Nanobody design against a DUF4160 domain-containing protein

Target, the DUF4160 domain-containing protein from Brevundimonas: MPTILQIGPYRFFFYSHEPNEPPHIHVASGRATAKVWTGTVSLARSKGFPAHELGAIIRLVRSNRELFLEAWHDHFGASPNI

Starting nanobody, numbered sequentially along the chain: QVQLVESGGGLVQAGDSLRLSCAASGRTSSRDATGWFRQALGKEREFVAVIIRIPGSTYYTDSVKGRFTISRDNAKNTVYLQMNSLKPEDTAVYYCARHDPGGYLNIEAPSSYDYWGQGTQVTVSS

Modelled complex:
């Protein structure tokens, strides 16, 4: 489970074995978790985050979109699906 | 294989400005990050600011937001910390630090940074 970045309470990571899915990033803070599609910067699912934290998470993913996309491709070695 | 040299520290009055520089030599990476930490006498080293090379995002500890600005000159391989409206509580040794990719970056954790400068003293008198 490669962790990419932590900003304050938010840890951004991939699972080590992702299925055949578009680029995305997982976010954890304590027991709360979220999955965000990095291409569209849109929430895929969430558990335990209040709405204002989800807003902050989306802004953080948007601000680091290029970092997360590069890290995804470095880790999984694949071009994005068309 | 990276060396960092801070400069620009000194003794100033409250309300003054200073600009710190962190000049790096050695290899660079598109995903490196450079941060500033500070250590006041008798305290632990604390996070001040960071700039992540791509996409150029910046983050600050709350006590310096609006007063300090971190920036990067890629051509000179130098990172700056512009410190405005200085207060006596800003008195500390300021260190720059570099995180190289290939590992986890917790932006606030000193243990996430691979290279450190020797520090420059900033003293703010009232």
């Amino acid at each position: 489970m490669p962790t990419i970045l932590q900003i304050g309470p938010y840890r951004f990571f991939f699972y080590s074995h992702e299925p055949n899915e578009p680029p995305h990033i997982h976010v954890a803070s304590g027991r709360a978790t979220a999955k965000v599609w990095t291409g569209t910067v849109s929430l895929a699912r969430s558990k335990g985050f209040p709405a204002h934290e989800l807003g902050a998470i989306i802004r953080l993913v948007r601000s680091n979109r290029e970092l997360f996309l590069e890290a995804w491709h470095d880790h999984f070695g694949a071009s994005p699906n068309i | 294989q990276v060396q960092l040299v801070e400069s620009g520290g000194g003794l100033v009055q409250a309300g003054d400005s200073l600009r710190l520089s962190c000049a790096a030599s050695g290899r660079t990476s598109s995903r490196d990050a450079t941060g500033w930490f500070r250590q006041a006498l008798g305290k632990e080293r604390e996070f001040v600011a960071v700039i992540i090379r791509i996409p150029g995002s910046t983050y600050y500890t709350d006590s310096v937001k609006g007063r300090f600005t971190i920036s990067r000159d890629n051509a000179k391989n130098t990172v700056y910390l512009q410190m405005n409206s200085l207060k006596p509580e800003d008195t500390a040794v300021y260190y720059c630090a570099r995180h190289d990719p290939g590992g986890y970056l917790n932006i606030e954790a000193p243990s996430s940074y691979d290279y450190w400068g020797q520090g420059t003293q900033v003293t703010v008198s009232s």

All structures and binding outcomes here were predicted by computer, and none was measured.

1. The first round tried R31K + R53W. In the binder's CDR1, Arg31 lay against target Leu67 and formed a salt bridge with Asp74, while Arg53 in CDR2 had no consistent partner. Predicted binding improved, and the pair became the running best. Lys31 now rested on target Glu70 and paired with its charge, and Trp53 grazed Glu66, Leu67 and Glu70. Either the relocated salt bridge or the aromatic cover over this helix could have helped.

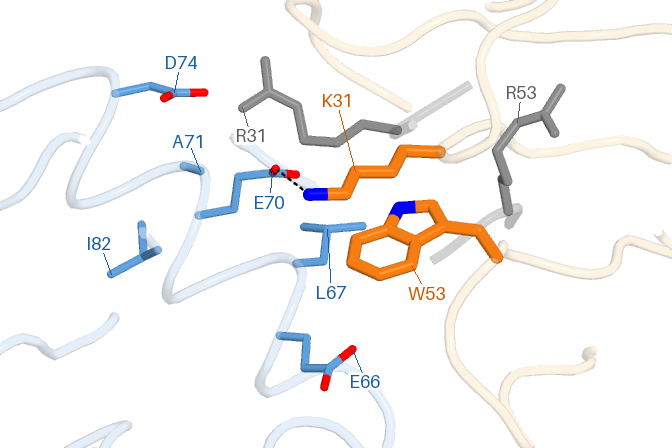
R31K + R53W near target Glu66, Leu67, Glu70 and Asp74, with old side chains gray, new ones orange and target residues blue. Only one of the repeated predictions is pictured each time, with dashes for its possible hydrogen bonds; the text goes by what most predictions agree on, which may be fewer bonds.

2. P55A + S57D changed CDR2, where Pro55 brushed target Ser63 and Ser57 hydrogen-bonded to Asn64. The variant ranked worse and was dropped. It could not be placed reliably on the target. Losing proline may have loosened the loop, or aspartate may have suited this acidic helix poorly.

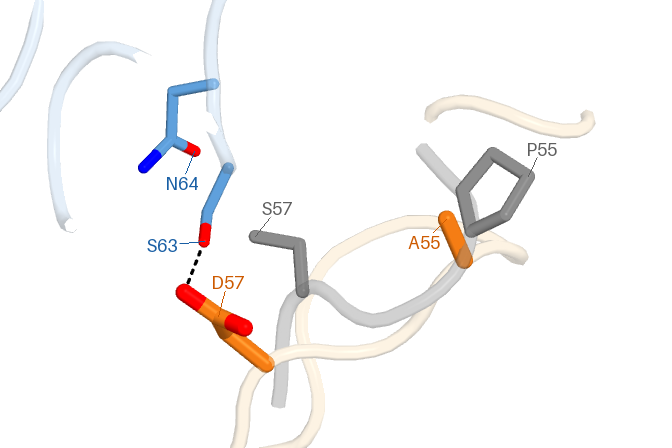
P55A + S57D beside target Ser63 and Asn64.

3. In CDR3, G103K + Y104F replaced a glycine that lightly touched target Ile4 and a tyrosine that lay on Thr3 and Gln6, hydrogen-bonding to the latter. This design ranked better, and both changes were kept. Phe104 lost the hydrogen bond but added contact with target Leu5, while Lys103 still only grazed Ile4. A more hydrophobic ring may have suited the strand, though its effect was not separated from the lysine's.

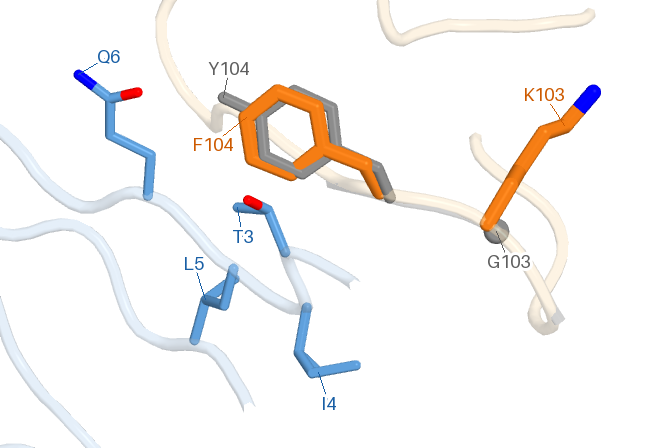
G103K + Y104F along target Thr3, Ile4, Leu5 and Gln6.

4. S57N altered the binder serine that hydrogen-bonded to target Asn64. With predicted binding improved, it joined the running best. Asn57 preserved that bond, settled against target Ser63 and hydrogen-bonded to its backbone. The longer amide side chain probably reached these neighboring helix residues together more easily than serine could.

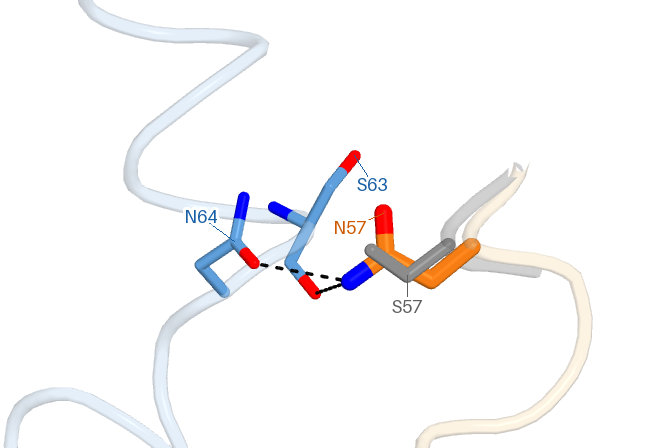
S57N next to target Ser63 and Asn64.

5. Next came L105I + I107M in CDR3. Leu105 made backbone-to-backbone hydrogen bonds with target Ile4 and Gln6 and rested on Leu5. Ile107 bonded likewise to target Gln6 and rested on Ile7. Predicted binding was greatly reduced, and neither change was kept. No dependable binding geometry emerged. The loop had paired with the target like an added β-strand, and reshaping its side chains may have disturbed that fit.

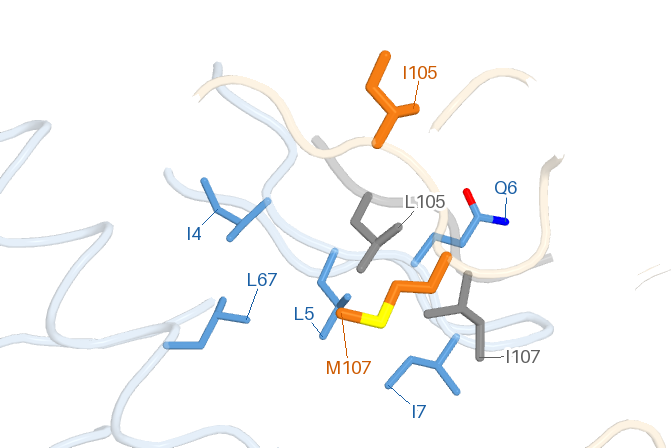
L105I + I107M overlaid on the earlier design's pose, with target Ile4 through Ile7.

6. I107M was then tried alone, at the binder residue that paired with target Gln6 and leaned on Ile7. It ranked far worse and was discarded. The complex was again uncertain, so this change sufficed to disrupt the prediction. Methionine is hydrophobic too, which suggested that isoleucine's compact, β-branched shape mattered.

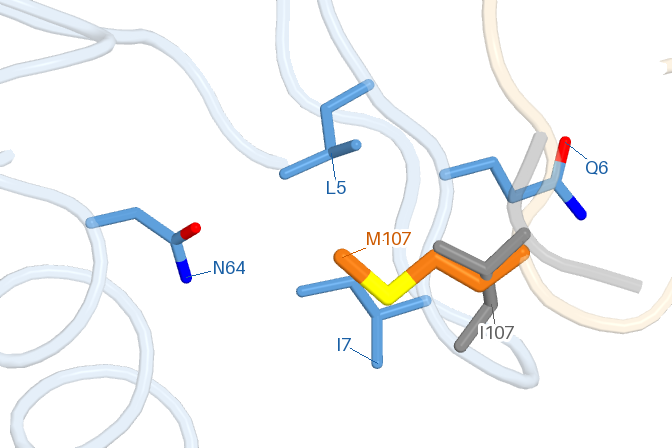
I107M near target Leu5, Gln6 and Ile7.

7. L105S put a small polar residue where the binder's leucine had covered target Leu5. Predicted binding was sharply reduced, so Leu105 stayed. The variant had no trustworthy placement. Serine can make the same backbone bonds, but these probably needed the support of a hydrophobic side chain.

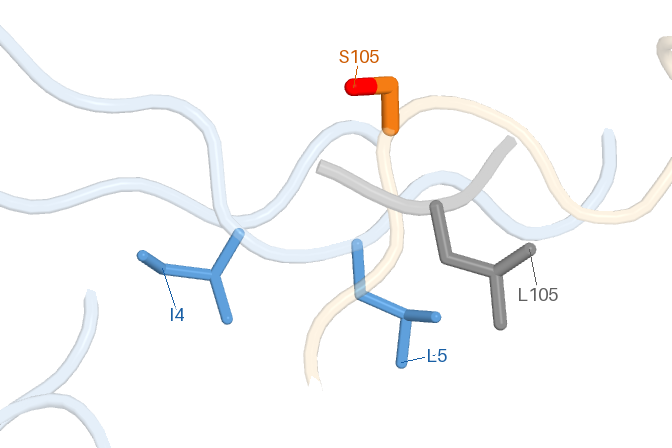
L105S superimposed on the earlier design's pose, beside target Ile4 and Leu5.

8. I54Y changed a CDR2 residue that sat against target Asn64 and Glu66. The design ranked far worse and was set aside. Tyr54 only skimmed Glu66 and no longer met Asn64. The rigid ring apparently gave up isoleucine's packing without supplying another useful interaction.

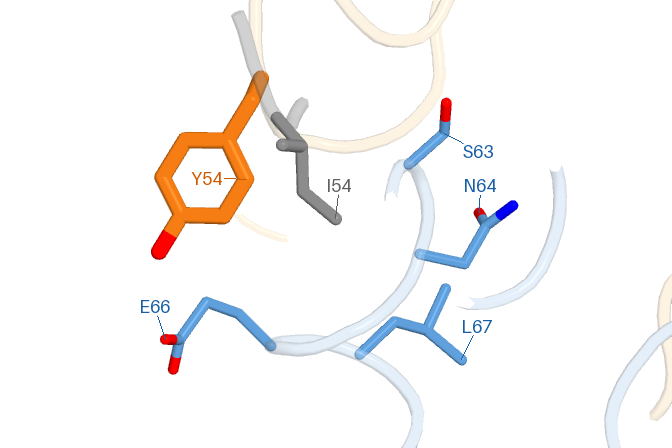
I54Y with target Asn64, Glu66 and Leu67.

9. I54R replaced the same binder isoleucine, in contact with target Asn64 and Glu66. Predicted binding improved, and Arg54 was carried forward. It formed a salt bridge with Glu66, as binder Lys31 now did too. Unlike tyrosine, arginine offered a complementary charge, which likely more than repaid the lost packing.

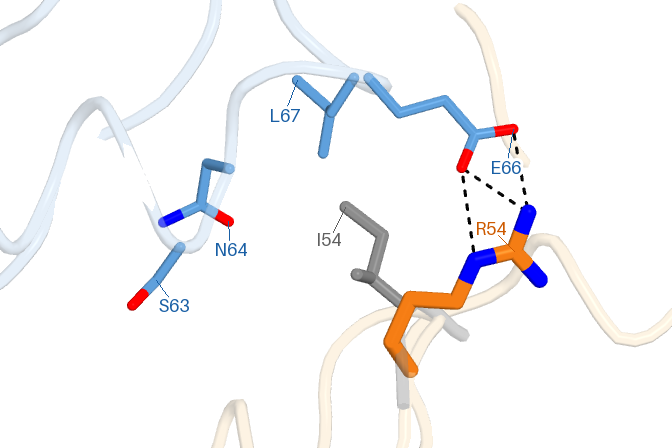
I54R with target Asn64, Glu66 and Leu67.

10. R54I + L105A changed the binder arginine paired with target Glu66 and the leucine lying on Leu5. The combination ranked far worse, and the running best stood. Its contacts could not be assigned with confidence. Since it differed from the round 4 design only by Ala105, the shortened side chain was the likely reason it failed to settle on the target.

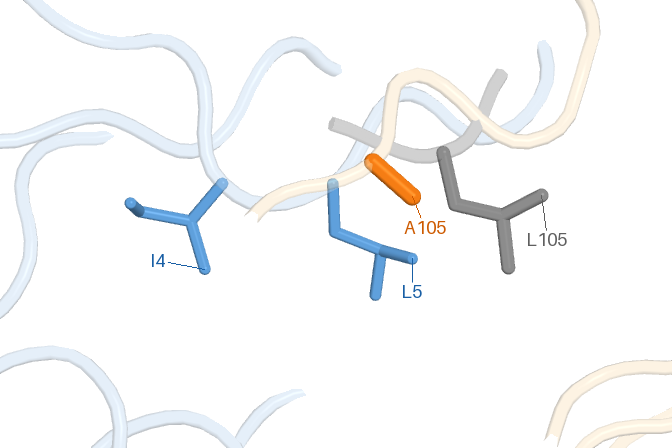
L105A beside target Ile4 and Leu5.

11. K31R + L105A followed. Binder Lys31 had formed salt bridges with target Glu66 and Glu70, and Leu105 had lain along the strand at Leu5. Predicted binding was much reduced, and both changes were dropped. No clear bound arrangement was found. Arg31 had been compatible with the starting interface, so suspicion again fell on alanine.

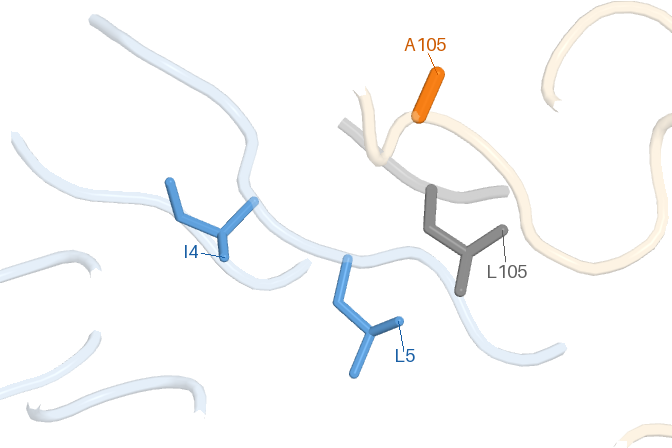
L105A laid over the earlier design's pose, near target Ile4 and Leu5.

12. I107N introduced an amide where the binder's isoleucine touched target Ile7 and bonded to the Gln6 backbone. Ranking far worse, it was not retained. Its position on the target was unresolved. Asparagine is similar in size but polar and less inclined to form strands, so it plausibly weakened both packing and pairing.

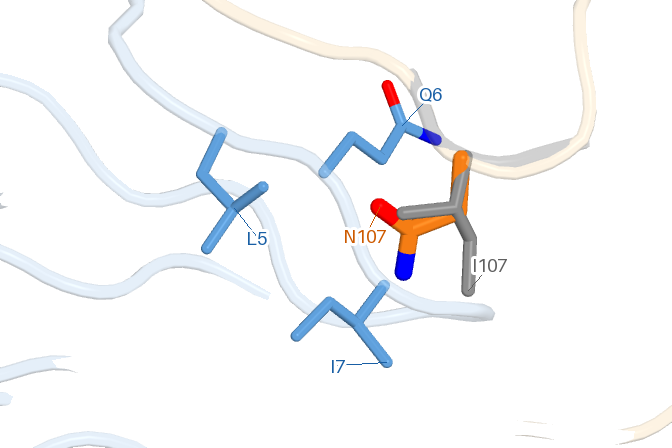
I107N mapped onto the earlier design's pose, with target Leu5, Gln6 and Ile7.

13. L105K exchanged the binder leucine on target Leu5 for a long, charged residue. The result was a large reduction in predicted binding, and leucine remained. No reliable complex was obtained. Lysine's flexible hydrocarbon stem apparently could not stand in for leucine, and its charge may have been costly beside a nonpolar partner.

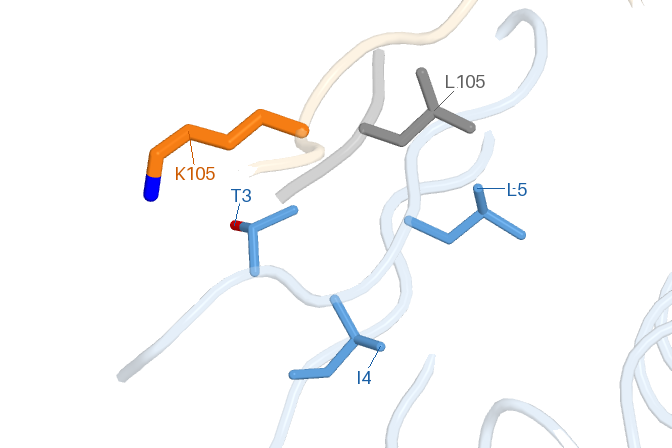
L105K near target Thr3, Ile4 and Leu5.

14. N57Y + I107L altered the binder asparagine bonded to target Ser63 and Asn64, along with the isoleucine on Ile7. This pair ranked far worse and was abandoned. The prediction was too uncertain to show new contacts. Tyrosine may have crowded the helix, or leucine's different branching may have fitted the strand poorly, but neither was tested alone.

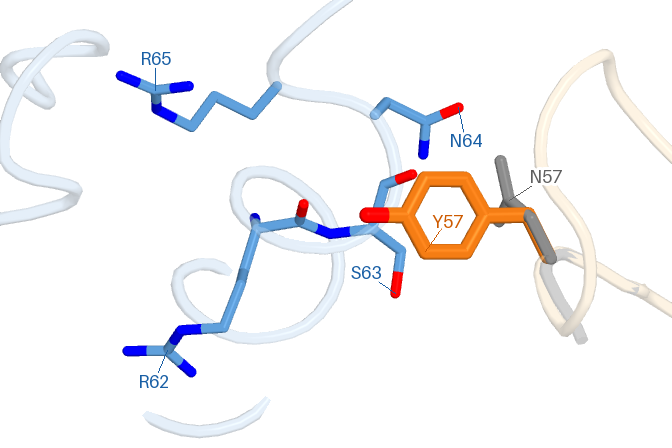
N57Y overlaid on the earlier design's pose, with target Arg62 through Arg65.

15. Y59D + E108R came next. Binder Tyr59 lay across target Ile7 and Leu60 and hydrogen-bonded to Asn64, whereas Glu108 in CDR3 just reached Gly8. Predicted binding was strongly reduced, leaving the running best as it was. The variant found no convincing position. Losing a ring that spanned strand and helix seemed the likelier cause, although the charge reversal could have contributed.

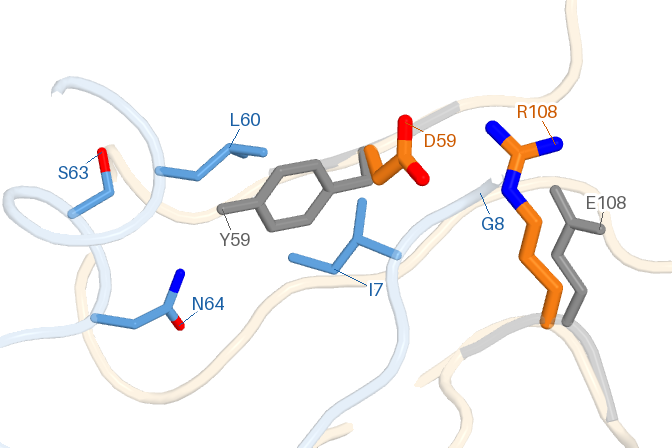
Y59D + E108R superimposed on the earlier design's pose, near target Ile7, Gly8, Leu60 and Asn64.

16. I52V + N57G shortened two CDR2 residues. Ile52 had made glancing contact with target Leu5, Asn64 and Leu67, and Asn57 had bonded to Ser63 and Asn64. The design ranked far worse and was not kept. How it sat on the target was unclear. Glycine removed the amide and may have made the loop too flexible, while valine may have left a small gap.

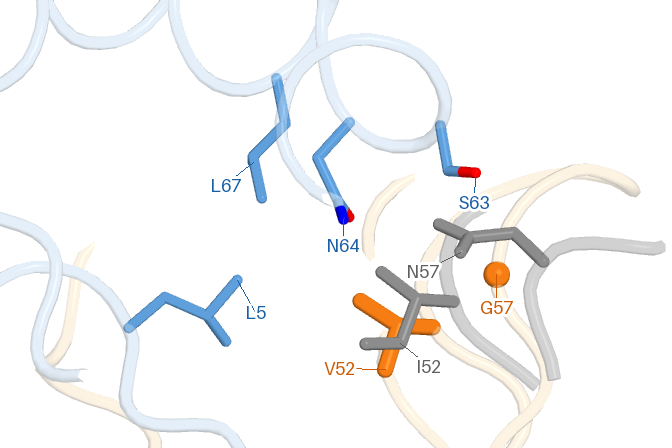
I52V + N57G among target Leu5, Ser63, Asn64 and Leu67.

17. N57S + K103S replaced the binder asparagine that engaged target Ser63 and Asn64 and the lysine that brushed Ile4. Predicted binding was greatly reduced, and both changes were discarded. Ser57 retained only the bond to the Ser63 backbone. Elsewhere, binder Lys31 lost its salt bridge to target Glu66, Trp53 its packing against Glu66, and Phe104 its packing against Ile4. This suggested a wider shift of the interface that could not be assigned to either change alone.

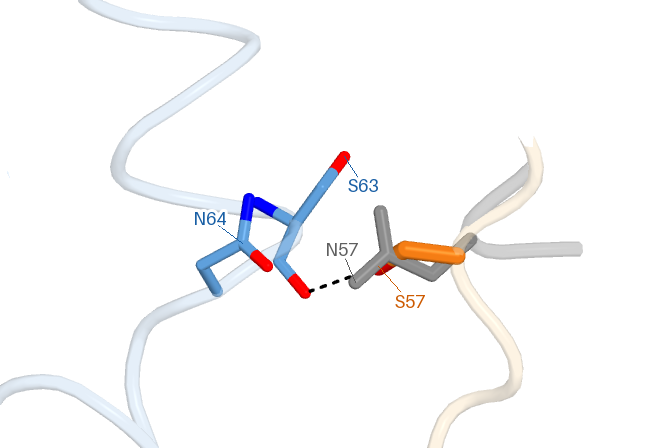
N57S beside target Ser63 and Asn64.

The best design overall came from round 9 and carried R31K + R53W + I54R + S57N + G103K + Y104F. It ranked far better than the start, and its interface was predicted with confidence.

Final sequence: QVQLVESGGGLVQAGDSLRLSCAASGRTSSKDATGWFRQALGKEREFVAVIIWRPGNTYYTDSVKGRFTISRDNAKNTVYLQMNSLKPEDTAVYYCARHDPGKFLNIEAPSSYDYWGQGTQVTVSS

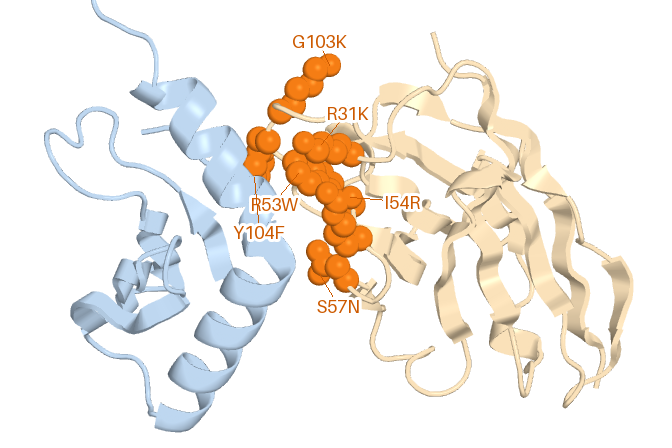
The final complex, with the target pale blue, the binder pale orange and side chains differing from the start as orange spheres.

The predictions favored a binder that paired CDR3 with the target strand from Ile4 to Ile7. Binder Leu105 and Ile107 supplied backbone hydrogen bonds and hydrophobic packing, supported by the Phe104 ring and by Asn106 against target Gln6. Every variant that altered position 105 or 107 ranked far worse. Small or charged residues were disfavored at 105, as were asparagine and even methionine at 107.

Along the target's helical surface, the preferred binder had an aromatic Tyr59 spanning target Ile7 and Leu60, and a neutral amide, Asn57, bonding to Ser63 and Asn64. It met target Glu66 and Glu70 with positive charge from Lys31 and Arg54, with Trp53 packed alongside. Of the retained changes, only S57N and I54R were shown individually to improve predicted binding. The predictions argued against tyrosine at binder position 54 and, less certainly because those changes came in pairs, against giving up Asn57 or Tyr59.